# Mutants of an antibody Fv against flagellar FliJ

The target was the bacterial flagellar protein FliJ.

Target sequence: MKRFQFKLQKLLDLREAKEKEIKNELMKVLSEQNRERNFQHELNEKIAEYEGKLSEMQKKGVFNPAEAMAILRFADVSRNAIVASEKRVQALEPEVQRIRERLVVASREKKVVEKLKERKLDEYNYELNREISKENDDMNQKIYHKKIM

Starting Fv (VH and VL, each numbered sequentially): VH: EVQLLESGGGLVQPGGSLRLSCAASGFTFSSYDMSWVRQAPGKGLEWVSSIDKYGILTYYADSVKGRFTISRDNSKNTLYLQMNSLRAEDTAVYYCARIDTSYGYGYAGMDVWGQGTTVTVSS VL: QAVLTQPASLSASPGASASLTCTLRSGIKVSGRTIYWYQQKPGSPPQYLLRYTSDSDKQQGSGVPSRFSGSKDASANAGILLISGLQSEDEADYYCMIKSFGDYVFGGGTKLTVL

Predicted structure:
Amino acid sequence: MKRFQFKLQKLLDLREAKEKEIKNELMKVLSEQNRERNFQHELNEKIAEYEGKLSEMQKKGVFNPAEAMAILRFADVSRNAIVASEKRVQALEPEVQRIRERLVVASREKKVVEKLKERKLDEYNYELNREISKENDDMNQKIYHKKIM
Amino acid sequence: EVQLLESGGGLVQPGGSLRLSCAASGFTFSSYDMSWVRQAPGKGLEWVSSIDKYGILTYYADSVKGRFTISRDNSKNTLYLQMNSLRAEDTAVYYCARIDTSYGYGYAGMDVWGQGTTVTVSS
Amino acid sequence: QAVLTQPASLSASPGASASLTCTLRSGIKVSGRTIYWYQQKPGSPPQYLLRYTSDSDKQQGSGVPSRFSGSKDASANAGILLISGLQSEDEADYYCMIKSFGDYVFGGGTKLTVL
Repeated sequence: MKRFQFKLQKLLDLREAKEKEIKNELMKVLSEQNRERNFQHELNEKIAEYEGKLSEMQKKGVFNPAEAMAILRFADVSRNAIVASEKRVQALEPEVQRIRERLVVASREKKVVEKLKERKLDEYNYELNREISKENDDMNQKIYHKKIM
Repeated sequence: EVQLLESGGGLVQPGGSLRLSCAASGFTFSSYDMSWVRQAPGKGLEWVSSIDKYGILTYYADSVKGRFTISRDNSKNTLYLQMNSLRAEDTAVYYCARIDTSYGYGYAGMDVWGQGTTVTVSS
Repeated sequence: QAVLTQPASLSASPGASASLTCTLRSGIKVSGRTIYWYQQKPGSPPQYLLRYTSDSDKQQGSGVPSRFSGSKDASANAGILLISGLQSEDEADYYCMIKSFGDYVFGGGTKLTVL
């Protein structure tokens, strides 16, 4: 019995390659969004750090007006940068959805061919097991006749 | 009810492979990032890997990079961890955990955990 | 040096308060950073307790009693889990966690004994 061969393997390979290409496109845009969100997180941490310094100055009574104003300005500028960053993230969202729609189509088209390959492999394995069972039945019949004789 | 159920653990020789599965139910799986966390016998928690909600961005601890592969199938609500080239130090209970980012960017609490599946790597 | 350091064990009496620390290594400031806390009882998976960034930015896990709370000690560069009104069921291992870029980092854990 010949080894399993799938007649549409080249089509499957092409559809797998297309799906991978679209996944790589999606990865690039998602990575850009992730970089923006990491930037926002880092700025929020810095704002909290500097506002903590301002609170400590108030507790100790060692108030420096120039340093306090610098902290407030940094927090204001940083909060505006966070808002601008979130706008850039949201501006990328339509592109993410368009690529996701293309990926859904490419994945479905690949899956049709994958399911056909699975069915053909199941048919091959069924026929292989039938040949093995037939060979075993023939051997058992020969053994039985030898014992009687 | 929100649940995570791991499976696929077992005994394996060094250099062997295992594939862990985590079946999710009771929530919209495709809306959440996911992670694997392990715990060696008598030891603390160690993050292993995480994957974004789309199955595109993946992250690994240095100790498993190049040997482990995280993946997910959102149509089956299932998270996977393919573990290759296993070592004795990979012996642990492996937990599946959901990462909750609903409170805004940068937040990443692991708010739902599975019961764990045990992996033993021994000669 | 470990990124997060927790004492290995802590004991306290029923009804008292326990203060569990999670110290960040030199070069990582606790100010502005979100600290996540988990409880793990023997034979069970971890459970999310809470996160704390600041008094105005914190979140209690679902079903977690209000006697669990988070705070920080900036002078010690540490996150703090405070458990007031200790009960015998609070005897467990407690882990802190941070997100560092794309990675998650757990502390070594503290075994709390209630005697």

All structures, and all gains, losses and neutral effects reported here, were computed rather than measured.

(1) Against the target, VH I56L made for a far worse predicted binder. In CDR-H2, the isoleucine had lain against target K23, L26, M27 and L30. Leucine is equally hydrophobic but branches farther from the backbone. The mutant could not be placed reliably on the target, and the starting Fv remained the working design.

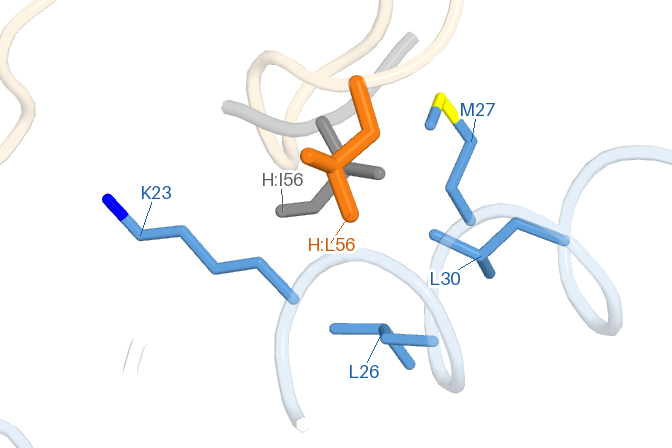
VH I56L beside target K23, L26, M27 and L30, with the old side chain gray, the new one orange and target residues blue. Only one of the repeated predictions is pictured each time, with dashes for its possible hydrogen bonds; only those that persist from model to model count as bonds in the text.

(2) With VH L57F and VL R33L engineered in, the Fv was predicted to be a far looser partner. VH L57 had rested on target L30, while VL R33 in CDR-L1 grazed target E45. No dependable pose emerged, and the added bulk could not be separated from the lost charge. Neither change was kept.

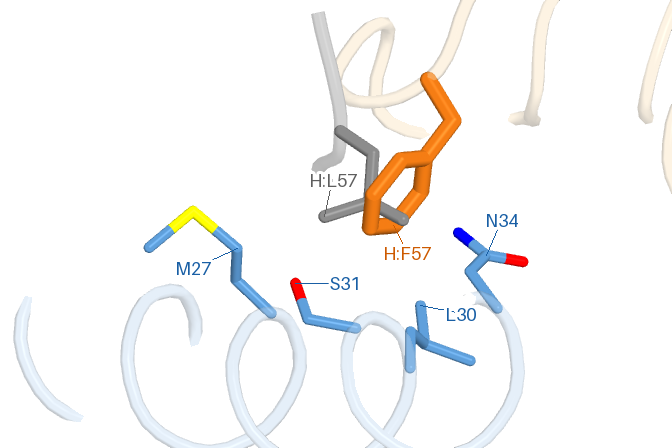
VH L57F with target M27, L30, S31 and N34.

(3) Next came VL R33K, which improved predicted binding. The shorter lysine preserved the positive charge near target E45 and, like arginine, only brushed it, so the contacts did not explain the gain. The change entered the working design.

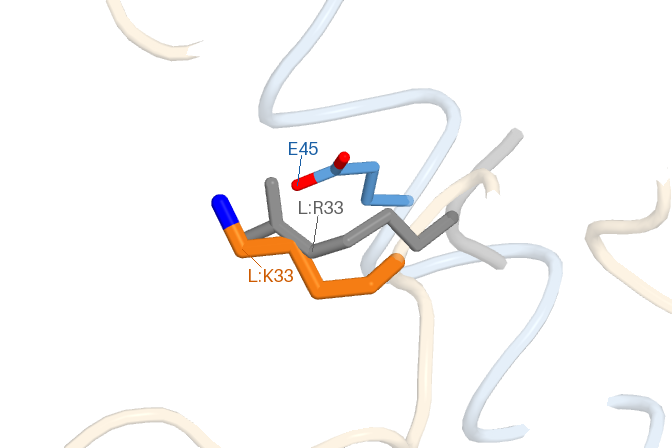
VL R33K with target E45.

(4) Together, VH I56L and VL F101G made for a much worse modelled binder. The leucine held target L26 and M27 but exchanged L30 for K23. In CDR-L3, glycine gave up the ring's faint contact with target N38 and E42. VL S31 gained a hydrogen bond to the backbone of target A48, and VL K33 settled against target E45, but the pair was rejected.

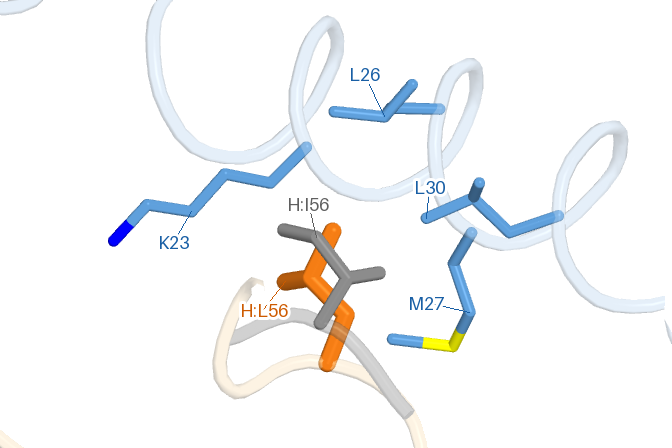
VH I56L with target K23, L26, M27 and L30.

(5) With VL G102N introduced, the target was predicted to find the Fv a tighter partner. This CDR-L3 glycine had made no lasting contact, whereas asparagine hydrogen-bonded to target N34. Its amide can both donate and accept hydrogen bonds, which probably suited this polar patch. VH L57 also gained packing against target S31, as did VL K33 against target E45. The change was carried forward.

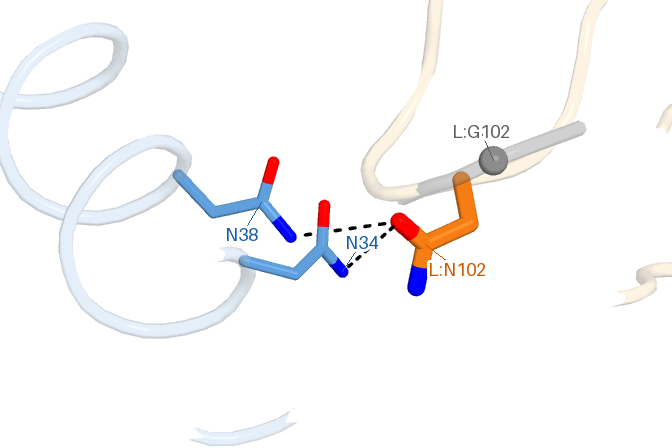
VL G102N with target N34 and N38.

(6) VL G32R, in CDR-L1, worsened predicted binding. Glycine had skimmed target E45, A48 and E49. Arginine formed a salt bridge with target E49 but pressed against the like-charged target K46. Despite new hydrogen bonds from VL S31 and T34, VL K33 lost its packing and salt bridge with target E45, a plausible cost. Glycine was retained.

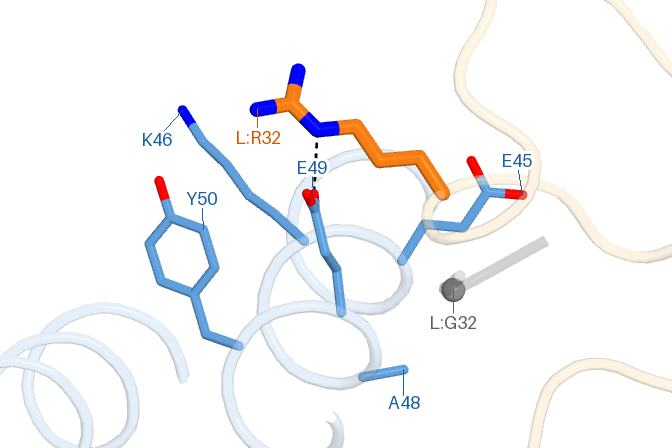
VL G32R with target E45, K46, A48, E49 and Y50.

(7) At the same position, VL G32F made for a far worse predicted binder and was dropped. The mutant had no trustworthy pose, so crowding by the ring, where glycine had lain close to the target helix, was only a possible explanation.

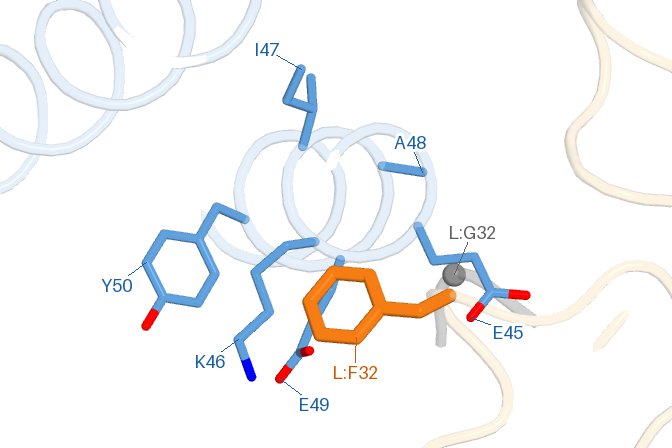
VL G32F laid onto the earlier design's pose, near target E45, K46, A48 and E49.

(8) When VH I56L was built alone into the updated working design, the Fv was a looser partner in the prediction. Leucine kept the contacts with target L26, M27 and L30 and added K23, while VL F101 gained packing against target E42. The contacts did not account for the decline, though isoleucine's shape may have fitted better. Isoleucine stayed.

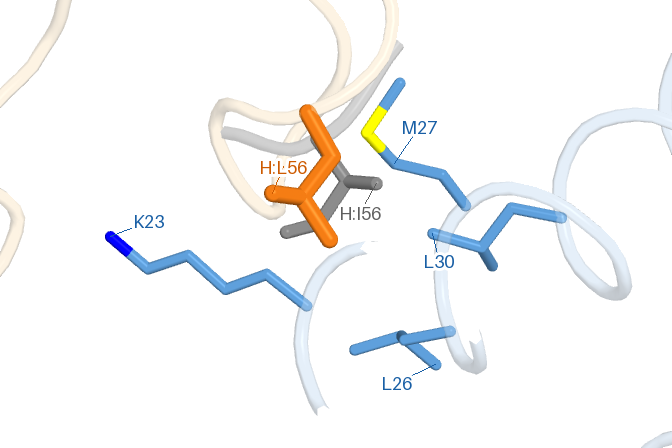
VH I56L among target K23, L26, M27 and L30.

(9) The next mutant carried VH Y105E, which sharply weakened predicted binding. This CDR-H3 tyrosine had leaned on target R37. Glutamate could in principle pair with arginine, but no reliable complex resulted, suggesting that the aromatic surface mattered more than a complementary charge. The change was discarded.

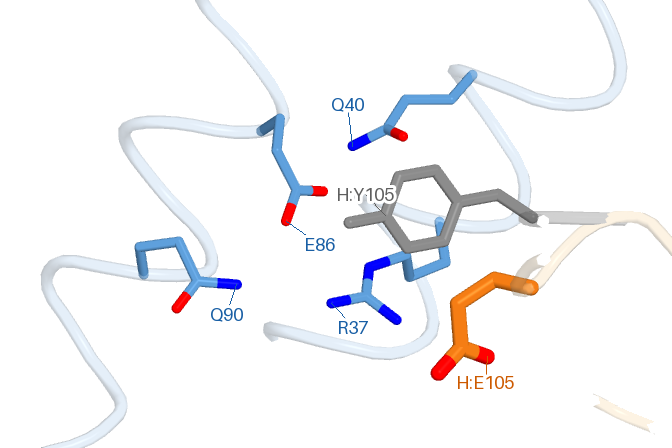
VH Y105E laid onto the earlier design's pose, with target R37, Q40, E86 and Q90.

(10) VL S31H with VL K33N made for a far poorer computed binder. The serine had lain against target E49, and the lysine had packed and formed a salt bridge with target E45. Neutral asparagine could not supply that bridge, but the mutant's pose was uncertain and neither change was tested alone. Both were set aside.

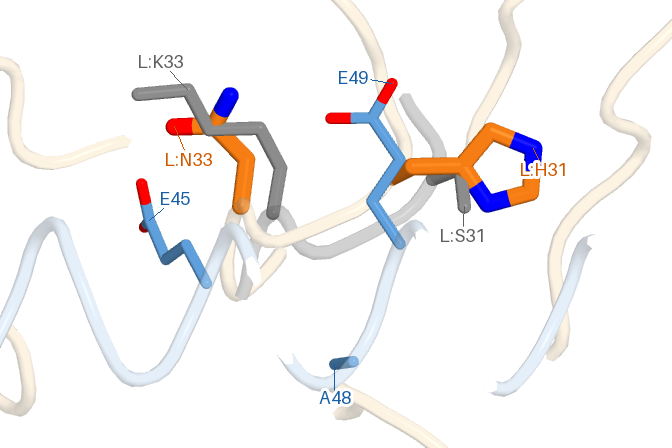
VL S31H and K33N laid onto the earlier design's pose, with target E45, A48 and E49.

(11) With VL G32Y in place, the Fv was expected to be a looser partner. Tyrosine packed against target K46 and E49, VH Y107 reached target H41, and the VL T34 backbone bonded to target E45. As with arginine, however, VL K33 lost its hold on target E45. Large side chains here appeared to disturb the loop's fit, and glycine remained.

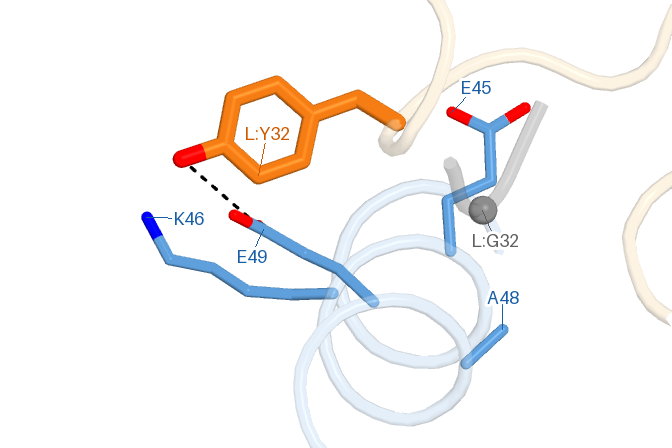
VL G32Y with target E45, K46, A48 and E49.

(12) VH D52V, in CDR-H2, reduced predicted binding. Both side chains only grazed target L30, so the effect was probably indirect. VH I56 lost its packing against target L30, as did VL K33 against target E45. VH Y105 moved from target R37 to I82, and the VL T34 backbone bonded to target E45. Aspartate was kept.

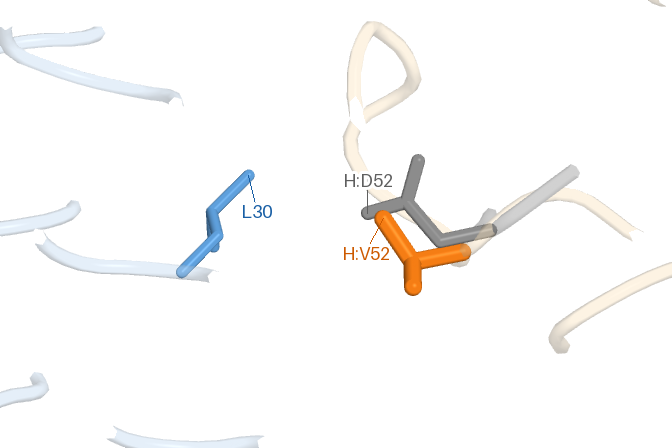
VH D52V with target L30.

(13) Against the target, VH Y59Q made for a much worse predicted binder and was not adopted. The CDR-H2 tyrosine had hydrogen-bonded to target N34, whereas glutamine, polar but shorter, made no stable contact. VL N102 also lost its bond to target N34, and VH L57 its packing against target S31, suggesting that the tyrosine supported the surrounding contacts.

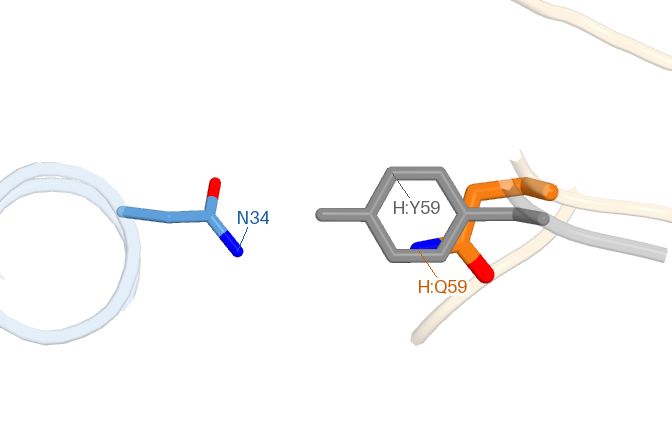
VH Y59Q with target N34.

(14) Given VH Y54T, the Fv was modelled as a far looser partner. The CDR-H2 ring had covered target L30 and R100, which the small threonine scarcely reached. New packing of VL F101 against target E42 apparently could not replace that surface, and tyrosine was retained.

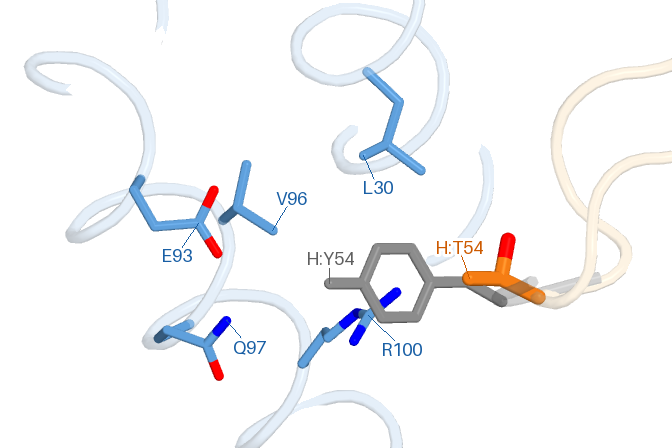
VH Y54T with target L30, E93, V96, Q97 and R100.

(15) Next came VH G109Y with VL F101G, which improved predicted binding. Neither residue at VH 109, in CDR-H3, made a persistent target contact, and removing the VL ring left only a light touch on target N38. VH Y105 left target R37 for I82 and formed a backbone-to-backbone hydrogen bond with target H41, against which VH Y107 now packed. VL K33 lost its packing against target E45. A rearranged CDR-H3 may have explained the gain, but neither change could be credited alone. Both joined the working design.

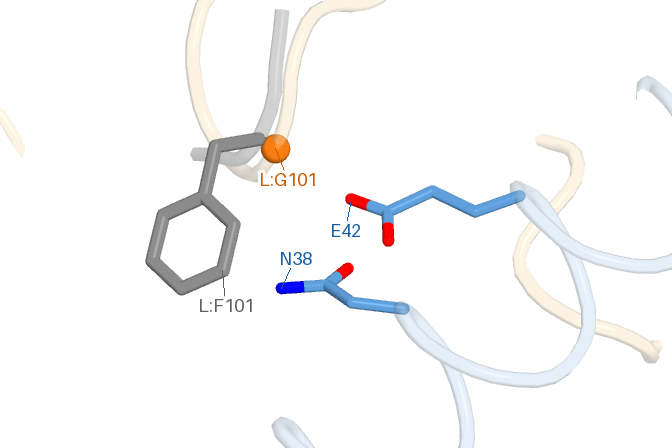
VL F101G with target N38 and E42.

(16) VL S31K with VL T34R made for a worse predicted binder. Lysine packed against target E49 and formed a salt bridge with E56. Arginine traded threonine's hydrogen bonds to target E45 for bonding and packing at target H41. VH Y105 and Y107 lost their contacts with that histidine, suggesting competition for it, and VH Y105 returned from target I82 to R37. The pair was rejected.

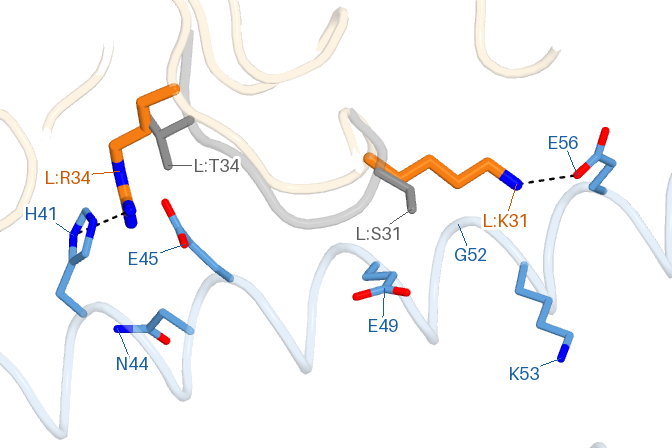
VL T34R and S31K with target H41, E45, E49 and E56.

(17) With VL T34A engineered in, the Fv was predicted to be an essentially unchanged partner. Alanine lost the side-chain hydrogen bond to target E45 but kept the backbone one, so the hydroxyl seemed dispensable. The working design kept threonine.

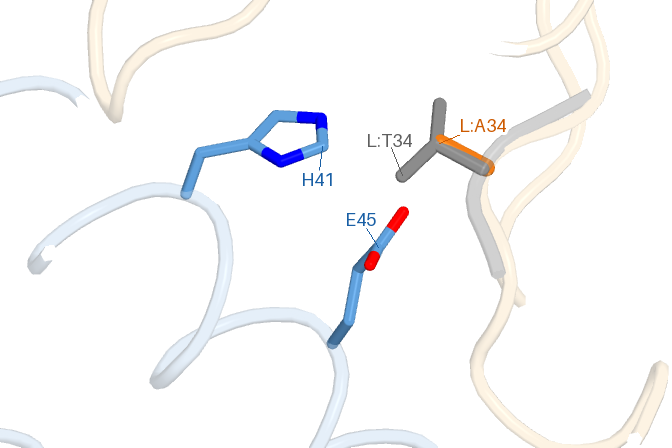
VL T34A with target H41 and E45.

The best design overall was mutant 15, which carried VH G109Y and VL R33K, F101G and G102N. It was predicted to bind far better than the starting Fv, with a confidently modelled interface.

Final sequences: VH: EVQLLESGGGLVQPGGSLRLSCAASGFTFSSYDMSWVRQAPGKGLEWVSSIDKYGILTYYADSVKGRFTISRDNSKNTLYLQMNSLRAEDTAVYYCARIDTSYGYGYAYMDVWGQGTTVTVSS VL: QAVLTQPASLSASPGASASLTCTLRSGIKVSGKTIYWYQQKPGSPPQYLLRYTSDSDKQQGSGVPSRFSGSKDASANAGILLISGLQSEDEADYYCMIKSGNDYVFGGGTKLTVL

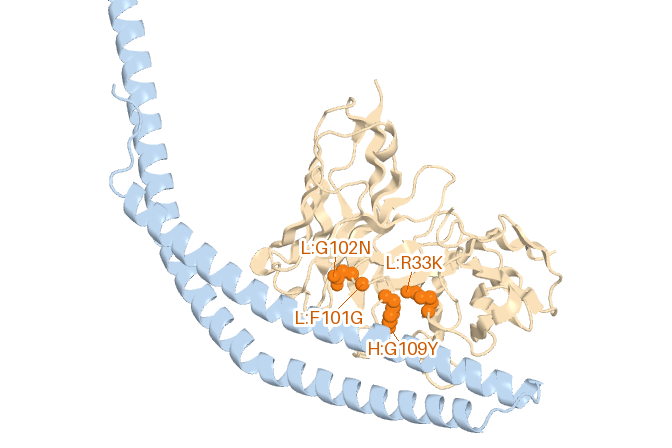
The whole final complex, with the target pale blue, the binder pale orange and side chains that differ from the start as orange spheres.

Overall, the predictions favored hydrophobic CDR-H2 side chains around target L30: a large aromatic at VH 54, isoleucine at VH 56 and leucine at VH 57, although the last was changed only in a pair. At target N34 and N38 they favored hydrogen-bonding partners, with VH Y59 reaching the former, VL K99 the latter and VL N102 both. In CDR-H3, the aromatic VH Y105 engaged target Q40, H41 and I82, and VH Y107 lay on target H41, an arrangement seen with VH Y109 and VL G101 together. The acidic target residues E45 and E49 were met by the lysines VL K33 and K29, respectively, while VL 34 accepted threonine or alanine.

The predictions argued against large side chains at VL 32, leucine at VH 56, valine for VH D52, and the smaller polar or charged replacements tried for VH Y54, Y59 and Y105. New salt bridges brought no predicted benefit in mutants that also gave up existing contacts with target H41 or E45.